# Editing a nanobody against a response regulator

The target was a response regulator transcription factor from the Terrabacteria group.

Target sequence: MMPQVFPELTDREREILNLIAQGYNNSDIAHRLVLSLKTVANHVSNIFSKLQVADRAQAIIRAREAGLGKE

Starting nanobody, numbered sequentially along the chain: QVQLVESGGGLVQAGGSLRLSCAVSGRDFRIFLMGWFRQAPGKEREFVAGIFWADGTTYVADSAKGRFTISRDNAKNSVYLQMDSLKPEDTALYYCAAVVRPRSAASRYGDLDLYWGQGTQVTVSS

Modelled complex:
Amino acid sequence: MMPQVFPELTDREREILNLIAQGYNNSDIAHRLVLSLKTVANHVSNIFSKLQVADRAQAIIRAREAGLGKE
Amino acid sequence: QVQLVESGGGLVQAGGSLRLSCAVSGRDFRIFLMGWFRQAPGKEREFVAGIFWADGTTYVADSAKGRFTISRDNAKNSVYLQMDSLKPEDTALYYCAAVVRPRSAASRYGDLDLYWGQGTQVTVSS
Repeated sequence: MMPQVFPELTDREREILNLIAQGYNNSDIAHRLVLSLKTVANHVSNIFSKLQVADRAQAIIRAREAGLGKE
Repeated sequence: QVQLVESGGGLVQAGGSLRLSCAVSGRDFRIFLMGWFRQAPGKEREFVAGIFWADGTTYVADSAKGRFTISRDNAKNSVYLQMDSLKPEDTALYYCAAVVRPRSAASRYGDLDLYWGQGTQVTVSS
């Protein structure tokens, strides 16, 4: 049984990171998950903090390296 | 098949400069994002700088701000890292990373693939 990547993330945070890794911006994430833009932004901020990354470019690369971003 | 070729590493005195280059070989892809990472012996790999291809937005790690500049050449599918005011603690193996999408991709989302270069050594002597 393989360990879950980024175990510090909640299920919702993992879902959002998976979309970030596919190139979605916050507006498109909000639309897809039926969330407000503010809620998505708060989740993204928490994701970046937990991954210890300062920006979206780092987050995308880390997520893709870990295999996230597949539908 | 996509491959990344880094160049420009070498030995330099503290206070000196180097320019790293990374070219993405192959066809039938669009670059989404490129970046530079580095890893010193016994340390974890760390982010140095990144650039989004469409709008040119850049990010530079705090340890490199004001000293390193990332840039791109769309025509050559290349990214560059200009490293100035080098310090011994900048000594590391520098890796290029590219996030690309196949040109045949039907959506502007998904199908992103990550590729890494083999690394180019930068050694800064005091």

Every structure and binding outcome described here was predicted by computation, and none was measured.

## Arg30 to Ser and Tyr59 to Gln

The first design combined two nanobody edits. Arg30, in CDR1, had no lasting target contact, while Tyr59, in CDR2, lay against target Asp55 and Ala57. After Arg30 to Ser and Tyr59 to Gln, predicted affinity was much higher, and this design became the parent sequence, the basis for subsequent edits.

Ser30 remained unengaged, but Gln59 packed against target Asp55 and Arg56 and hydrogen-bonded to the backbone of Arg56 and Ala57. Binder Phe47 also gained contact with target Ala57. An amide probably suited this stretch of backbone, although neither edit was tested alone.

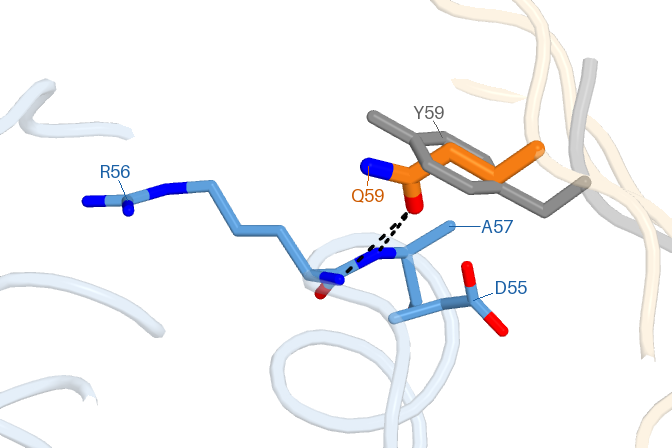
Tyr59 to Gln beside target Asp55, Arg56 and Ala57, with the old side chain gray, the new one orange and target residues blue. Throughout, dashed lines are the polar contacts of just the one model drawn; the text counts only contacts that most of the models share.

## Asp111 to Thr

Asp111, in CDR3, only grazed target Gly69. Compared with the parent sequence, Asp111 to Thr was predicted to enhance affinity, and it was kept. Thr111 brushed target Gln22, Arg64 and Gly69 through Glu71, while binder Val99 settled against target Ile61. Removing a negative charge may have eased repulsion near the target's terminal Glu71.

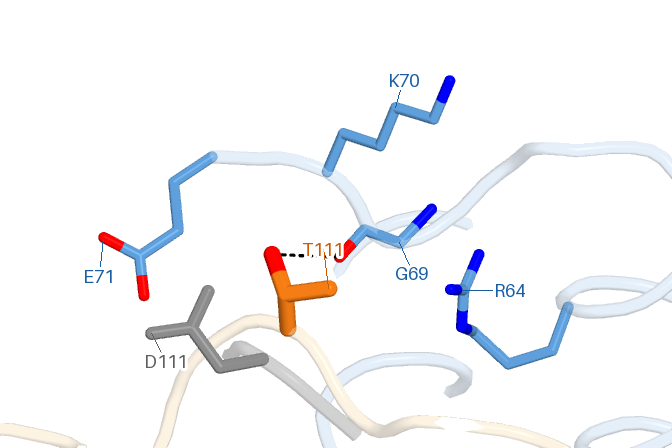
Asp111 to Thr near target Arg64, Gly69, Lys70 and Glu71.

## Gly110 to Leu

Gly110, in CDR3, lightly touched target Gln22 and Glu71. The Gly110 to Leu mutant looked like a step backward in the predictions and was dropped. Leucine merely skimmed target Gln22 and Tyr24, so it probably sacrificed glycine's backbone freedom for little packing.

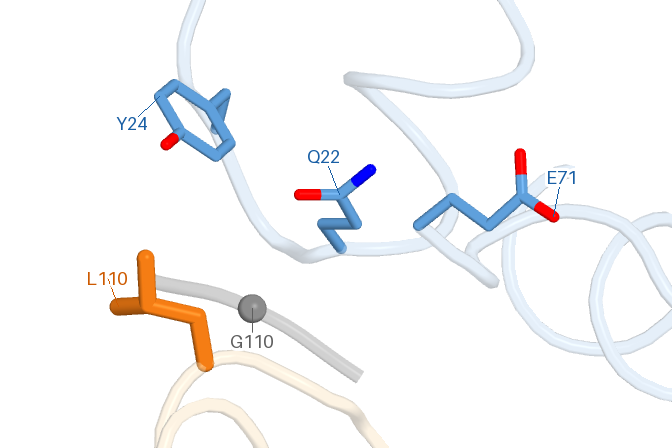
Gly110 to Leu near target Gln22, Tyr24 and Glu71.

## Arg101 to Leu

Arg101, in CDR3, made marginal contact with target Gln22. After Arg101 to Leu, computed affinity was much lower, so arginine stayed. Leucine found no steady partner, and binder Val99 left target Ile61, although binder Asp113 gained a salt bridge to target Arg64. Arginine's faint contact did not explain so large a loss.

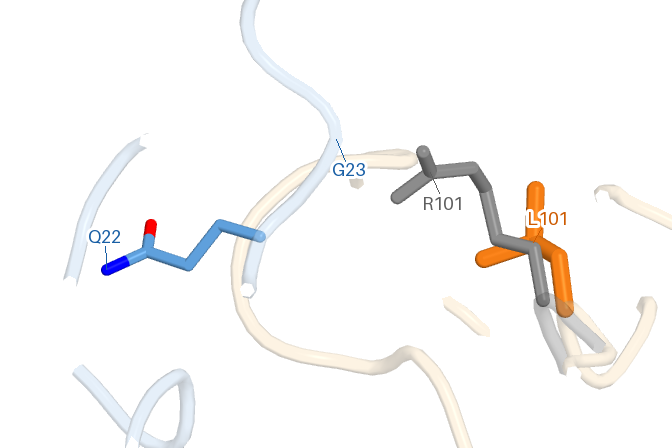
Arg101 to Leu with target Gln22 and Gly23.

## Arg101 to Ser

Arg101 to Ser put a small polar residue in place of the same arginine beside target Gln22. It was predicted to reduce affinity relative to the parent sequence and was discarded. Serine made no lasting contact, binder Val99 again left target Ile61, and binder Trp116 lost a hydrogen bond to target Glu65. Arginine's reach or charge may have helped position the loop.

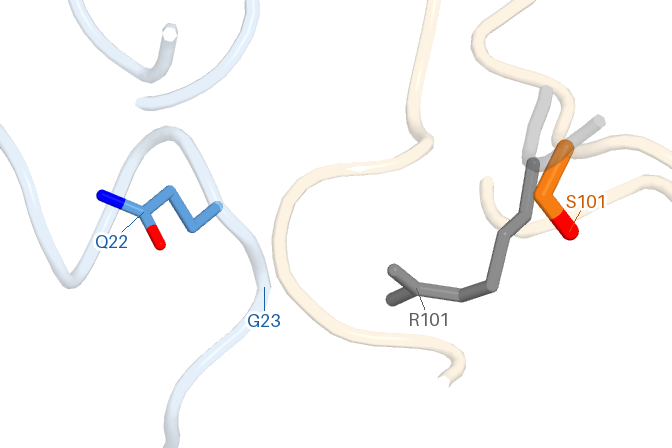
Arg101 to Ser with target Gln22 and Gly23.

## Phe32 to Ile

Phe32, in CDR1, rested on target Gly23. In the models, Phe32 to Ile looked like a large setback and was rejected. Isoleucine held no target contact, and binder Val99 lost its packing on target Ile61. Glycine leaves its backbone accessible, and a flat ring probably covered that surface better than a branched chain.

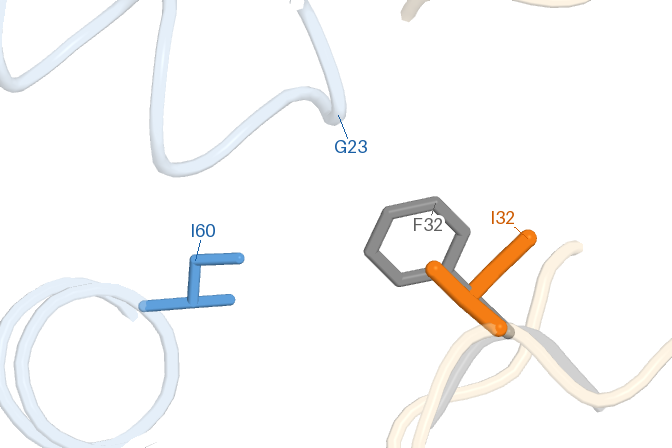
Phe32 to Ile with target Gly23 and Ile60.

## Val99 to Thr

Val99, in CDR3, packed against target Ile61. After Val99 to Thr, predicted affinity was higher, and this design became the parent sequence. Threonine, similar in shape but bearing a hydroxyl, only grazed Ile61. The contacts did not account for the gain.

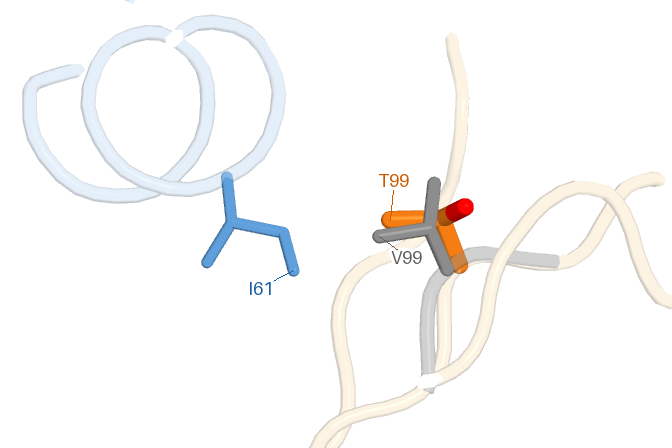
Val99 to Thr beside target Ile61.

## Tyr109 to Ser

Tyr109, in CDR3, lay against target Tyr24 and Asp28 and hydrogen-bonded to the latter. Compared with the parent sequence, Tyr109 to Ser was predicted to weaken binding and was not kept. Serine had no steady contact, and hydrogen bonds from binder Gly110 to target Gln22 and binder Thr111 to target Glu71 disappeared. A hydroxyl apparently could not serve without the ring's reach.

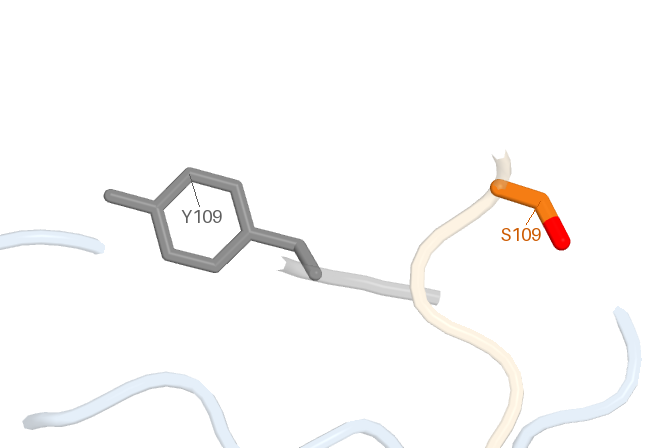
Tyr109 to Ser, with the old binder laid onto the new pose and no target residue close enough to draw.

## Gln59 to Tyr and Tyr109 to Arg

Gln59 to Tyr restored the starting residue where glutamine bonded to the backbone of target Arg56 and Ala57, while Tyr109 to Arg replaced the ring on target Tyr24 and Asp28. The mutant looked far worse by prediction and was dropped. It could not be placed reliably on the target, so any attraction between arginine and Asp28 was seemingly insufficient.

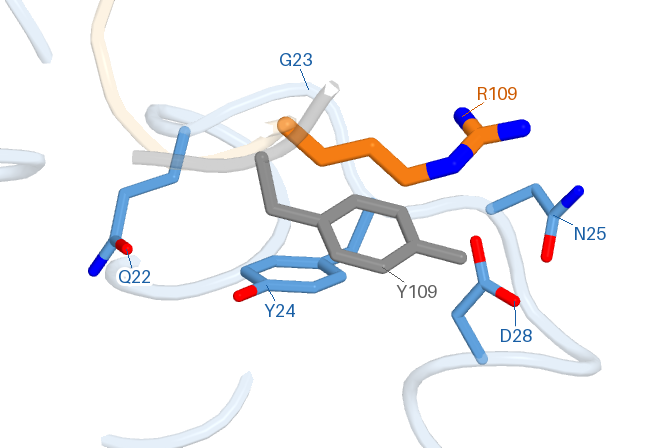
Tyr109 to Arg with target Gln22 through Asn25 and Asp28.

## Phe32 to Pro

Phe32 to Pro removed the aromatic cover from target Gly23. After this edit, expected affinity was much lower, and phenylalanine stayed. No dependable binding arrangement emerged. Besides lacking the aromatic face, proline restricts the backbone and may have distorted CDR1.

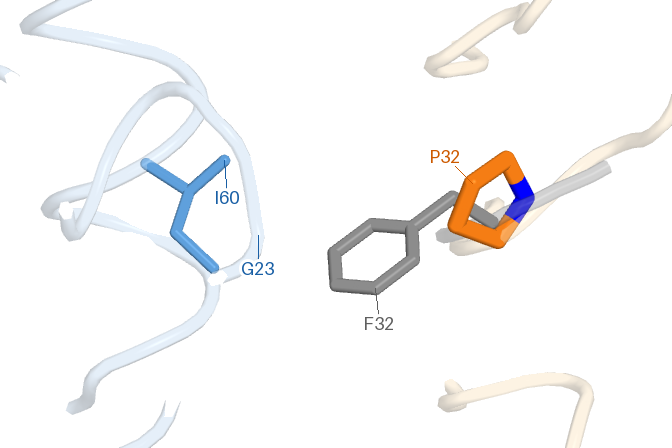
Phe32 to Pro laid onto the earlier design's pose, with target Gly23 and Ile60.

## Phe32 to Asn

Phe32 to Asn exchanged the ring on target Gly23 for a small amide. It was predicted to reduce affinity sharply against the parent sequence and was rejected. Asparagine made no persistent contact, suggesting that polarity could not replace broad packing here.

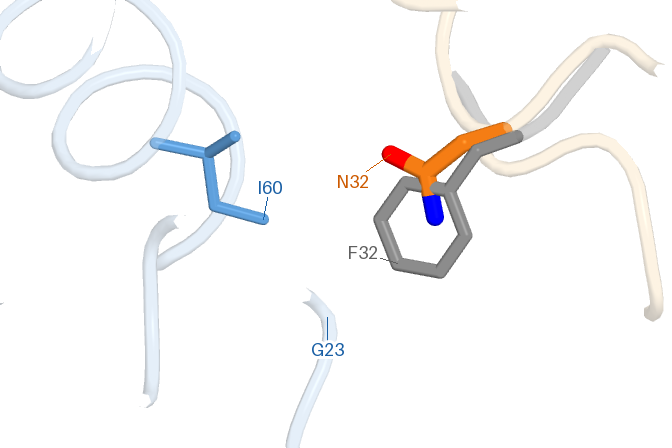
Phe32 to Asn with target Gly23 and Ile60.

## Phe52 to Met and Arg101 to Val

Phe52, in CDR2, packed against target Arg56, Ala57 and Ile60, and in this parent sequence Arg101 hydrogen-bonded to the backbone of target Gln22. Phe52 to Met with Arg101 to Val looked like a major step backward in the models and was discarded. The complex was too uncertain to interpret. Either lost side chain could have mattered, though earlier edits at 101 had been costly alone.

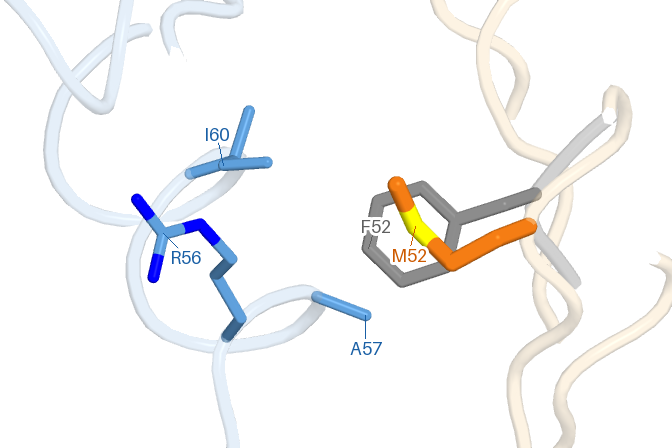
Phe52 to Met with target Arg56, Ala57 and Ile60.

## Tyr109 to Ala

Tyr109 to Ala trimmed the side chain touching target Tyr24 and Asp28 to a methyl group. Afterward, predicted affinity was lower, and tyrosine was retained. Alanine only brushed target Gln22, Tyr24 and Glu71, and binder Gly110 lost its backbone hydrogen bond with Gln22. As with serine, removing the ring seemed to loosen the neighboring backbone.

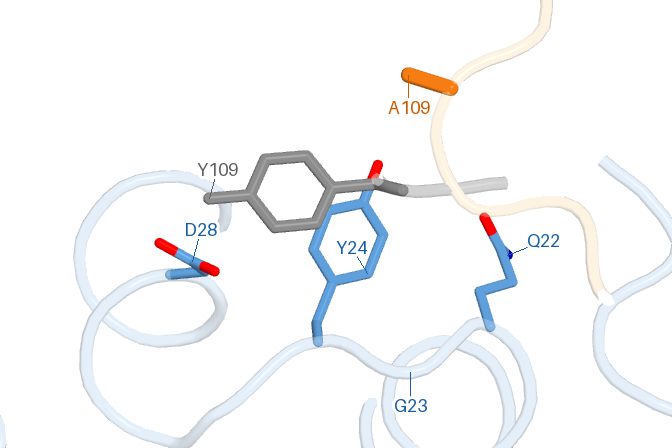
Tyr109 to Ala with target Gln22, Gly23, Tyr24 and Asp28.

## Phe32 to Val and Phe52 to Leu

Phe32 covered target Gly23, and Phe52 met target Arg56, Ala57 and Ile60. Compared with the parent sequence, Phe32 to Val plus Phe52 to Leu was predicted to reduce affinity greatly and was set aside. No reliable placement was found. Hydrophobicity alone probably could not replace aromatic shape at one or both sites.

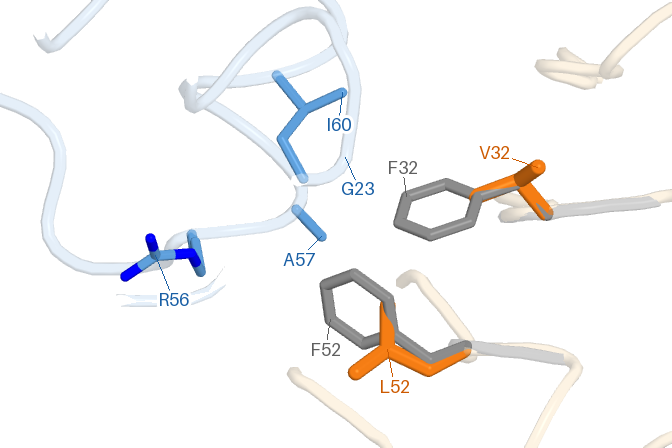
Phe32 to Val and Phe52 to Leu laid onto the earlier design's pose, with target Gly23, Arg56, Ala57 and Ile60.

## Tyr109 to Gly and Leu112 to Ile

Within CDR3, Tyr109 engaged target Tyr24 and Asp28, while the backbone of Leu112 hydrogen-bonded to target Arg64. Tyr109 to Gly with Leu112 to Ile looked like a large loss in modelled affinity and was dropped.

Ile112 kept the backbone bond and packed against target Gln22, but Gly109 only skimmed target Gln22 and Tyr24, and binder Gly110 and Thr111 lost their hydrogen bonds to the target. Binder Phe32 gained packing on target Ile60, and binder Asp113 a salt bridge to target Arg64. These additions apparently could not offset a less well anchored loop.

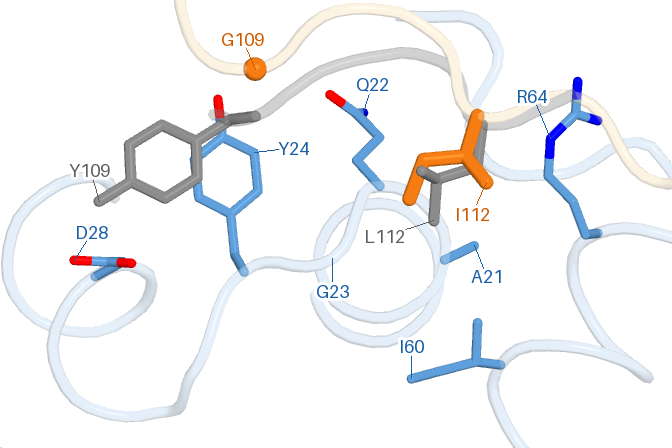
Tyr109 to Gly and Leu112 to Ile among target residues including Gln22, Tyr24, Asp28 and Arg64.

## Gly110 to Glu and Leu114 to Ile

Gly110 shared a backbone hydrogen bond with target Gln22, and Leu114, also in CDR3, nestled against target Ile61, Arg64 and Glu65. After Gly110 to Glu and Leu114 to Ile, computed affinity was much lower, and neither was kept. The binding geometry was unresolved. Added bulk and charge at 110, or altered branching at 114, may have spoiled the fit.

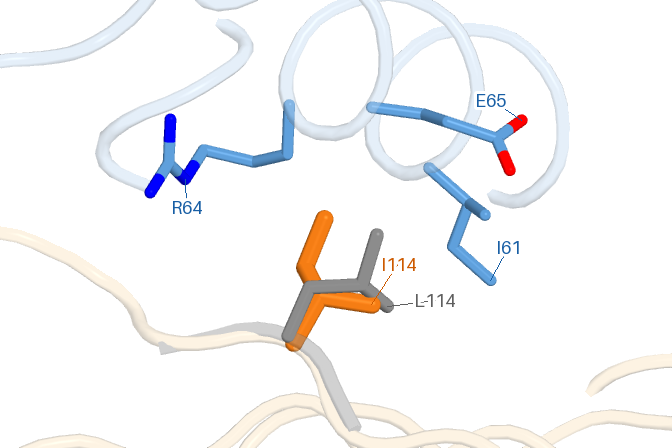
Leu114 to Ile laid onto the earlier design's pose, with target Ile61, Arg64 and Glu65.

## Phe52 to Ile and Gly110 to Asn

Phe52 to Ile replaced the ring on target Arg56, Ala57 and Ile60, while Gly110 to Asn added a side chain beside target Gln22. Together they were predicted to bind far more weakly than the parent sequence and were rejected. No trustworthy complex emerged, leaving lost aromatic packing and reduced loop freedom as possible causes.

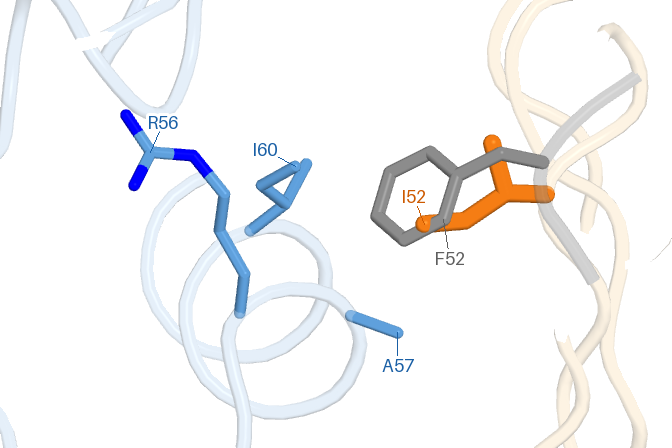
Phe52 to Ile with target Arg56, Ala57 and Ile60.

## Gln59 to Trp and Gly110 to Ser

Both original residues hydrogen-bonded to the target backbone, Gln59 at Arg56 and Ala57, and Gly110 at Gln22. The mutant with Gln59 to Trp and Gly110 to Ser looked much poorer by prediction and was discarded. Its position on the target was uncertain. A bulky indole probably could not mimic the amide, but serine may also have contributed.

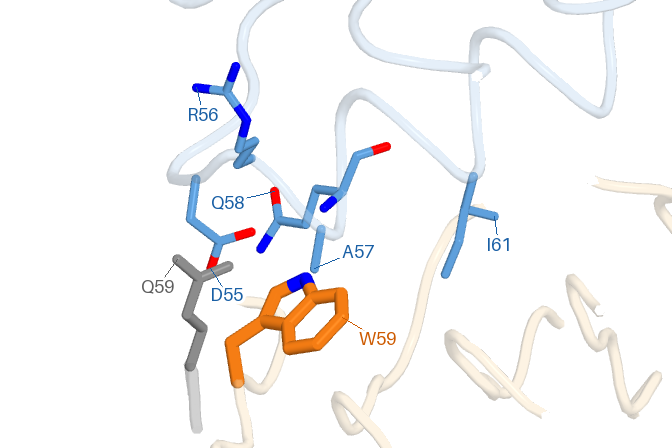
Gln59 to Trp with target Asp55 through Gln58 and Ile61.

## Phe32 to Met

Phe32 to Met substituted a flexible hydrophobic chain for the ring on target Gly23. After the edit, predicted affinity was much lower, and the parent sequence stood. Like isoleucine and asparagine, methionine held no steady contact, again suggesting a need for a flat aromatic face.

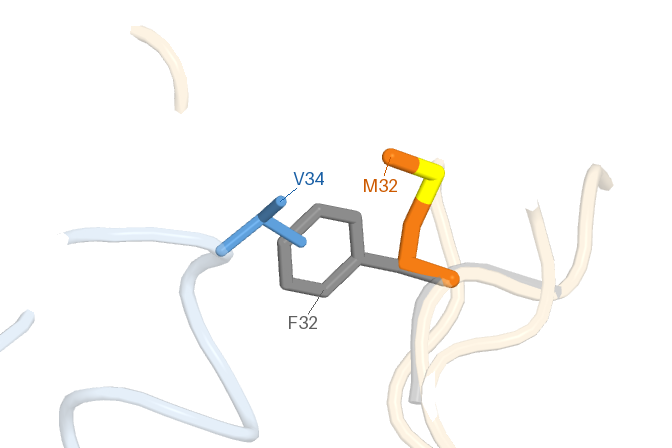
Phe32 to Met with target Val34, the old binder laid onto the new pose.

## Arg30 to Ser, Tyr59 to Gln, Val99 to Thr and Asp111 to Thr

The best design carried these four edits. It was predicted to bind far better than the starting nanobody, and its interface was modelled with confidence.

Final sequence: QVQLVESGGGLVQAGGSLRLSCAVSGRDFSIFLMGWFRQAPGKEREFVAGIFWADGTTQVADSAKGRFTISRDNAKNSVYLQMDSLKPEDTALYYCAATVRPRSAASRYGTLDLYWGQGTQVTVSS

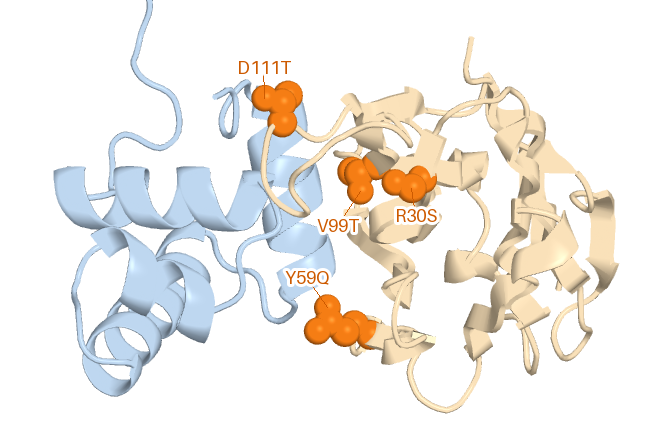
The final complex, with the target pale blue, the binder pale orange and side chains that differ from the start as orange spheres.

Against this target, the predictions favored hydrophobic cover for the helical patch at Ala57, Ile60 and Ile61. Binder Leu33, Phe37, Phe47, Phe52, Leu114 and Trp116 supplied it, although none was edited alone. Around target Gln22 to Asp28, single edits supported keeping the binder's aromatic Phe32, long basic Arg101, hydrogen-bonding Tyr109 and small, flexible Gly110.

The favored design also used polar groups to engage the target backbone, with the amide of binder Gln59 meeting Arg56 and Ala57 and neutral Thr111 meeting Glu71. The backbone of binder Leu112 held target Arg64. Threonine was preferred to aspartate at 111 and, for unclear reasons, to valine at 99, whereas the benefit of Gln59 was never separated from that of Ser30. The predictions argued against replacing the rings at 32 and 109, shortening Arg101 or adding bulk at 110, and, on the weaker evidence of paired edits, against exchanging Phe52 for a nonaromatic side chain.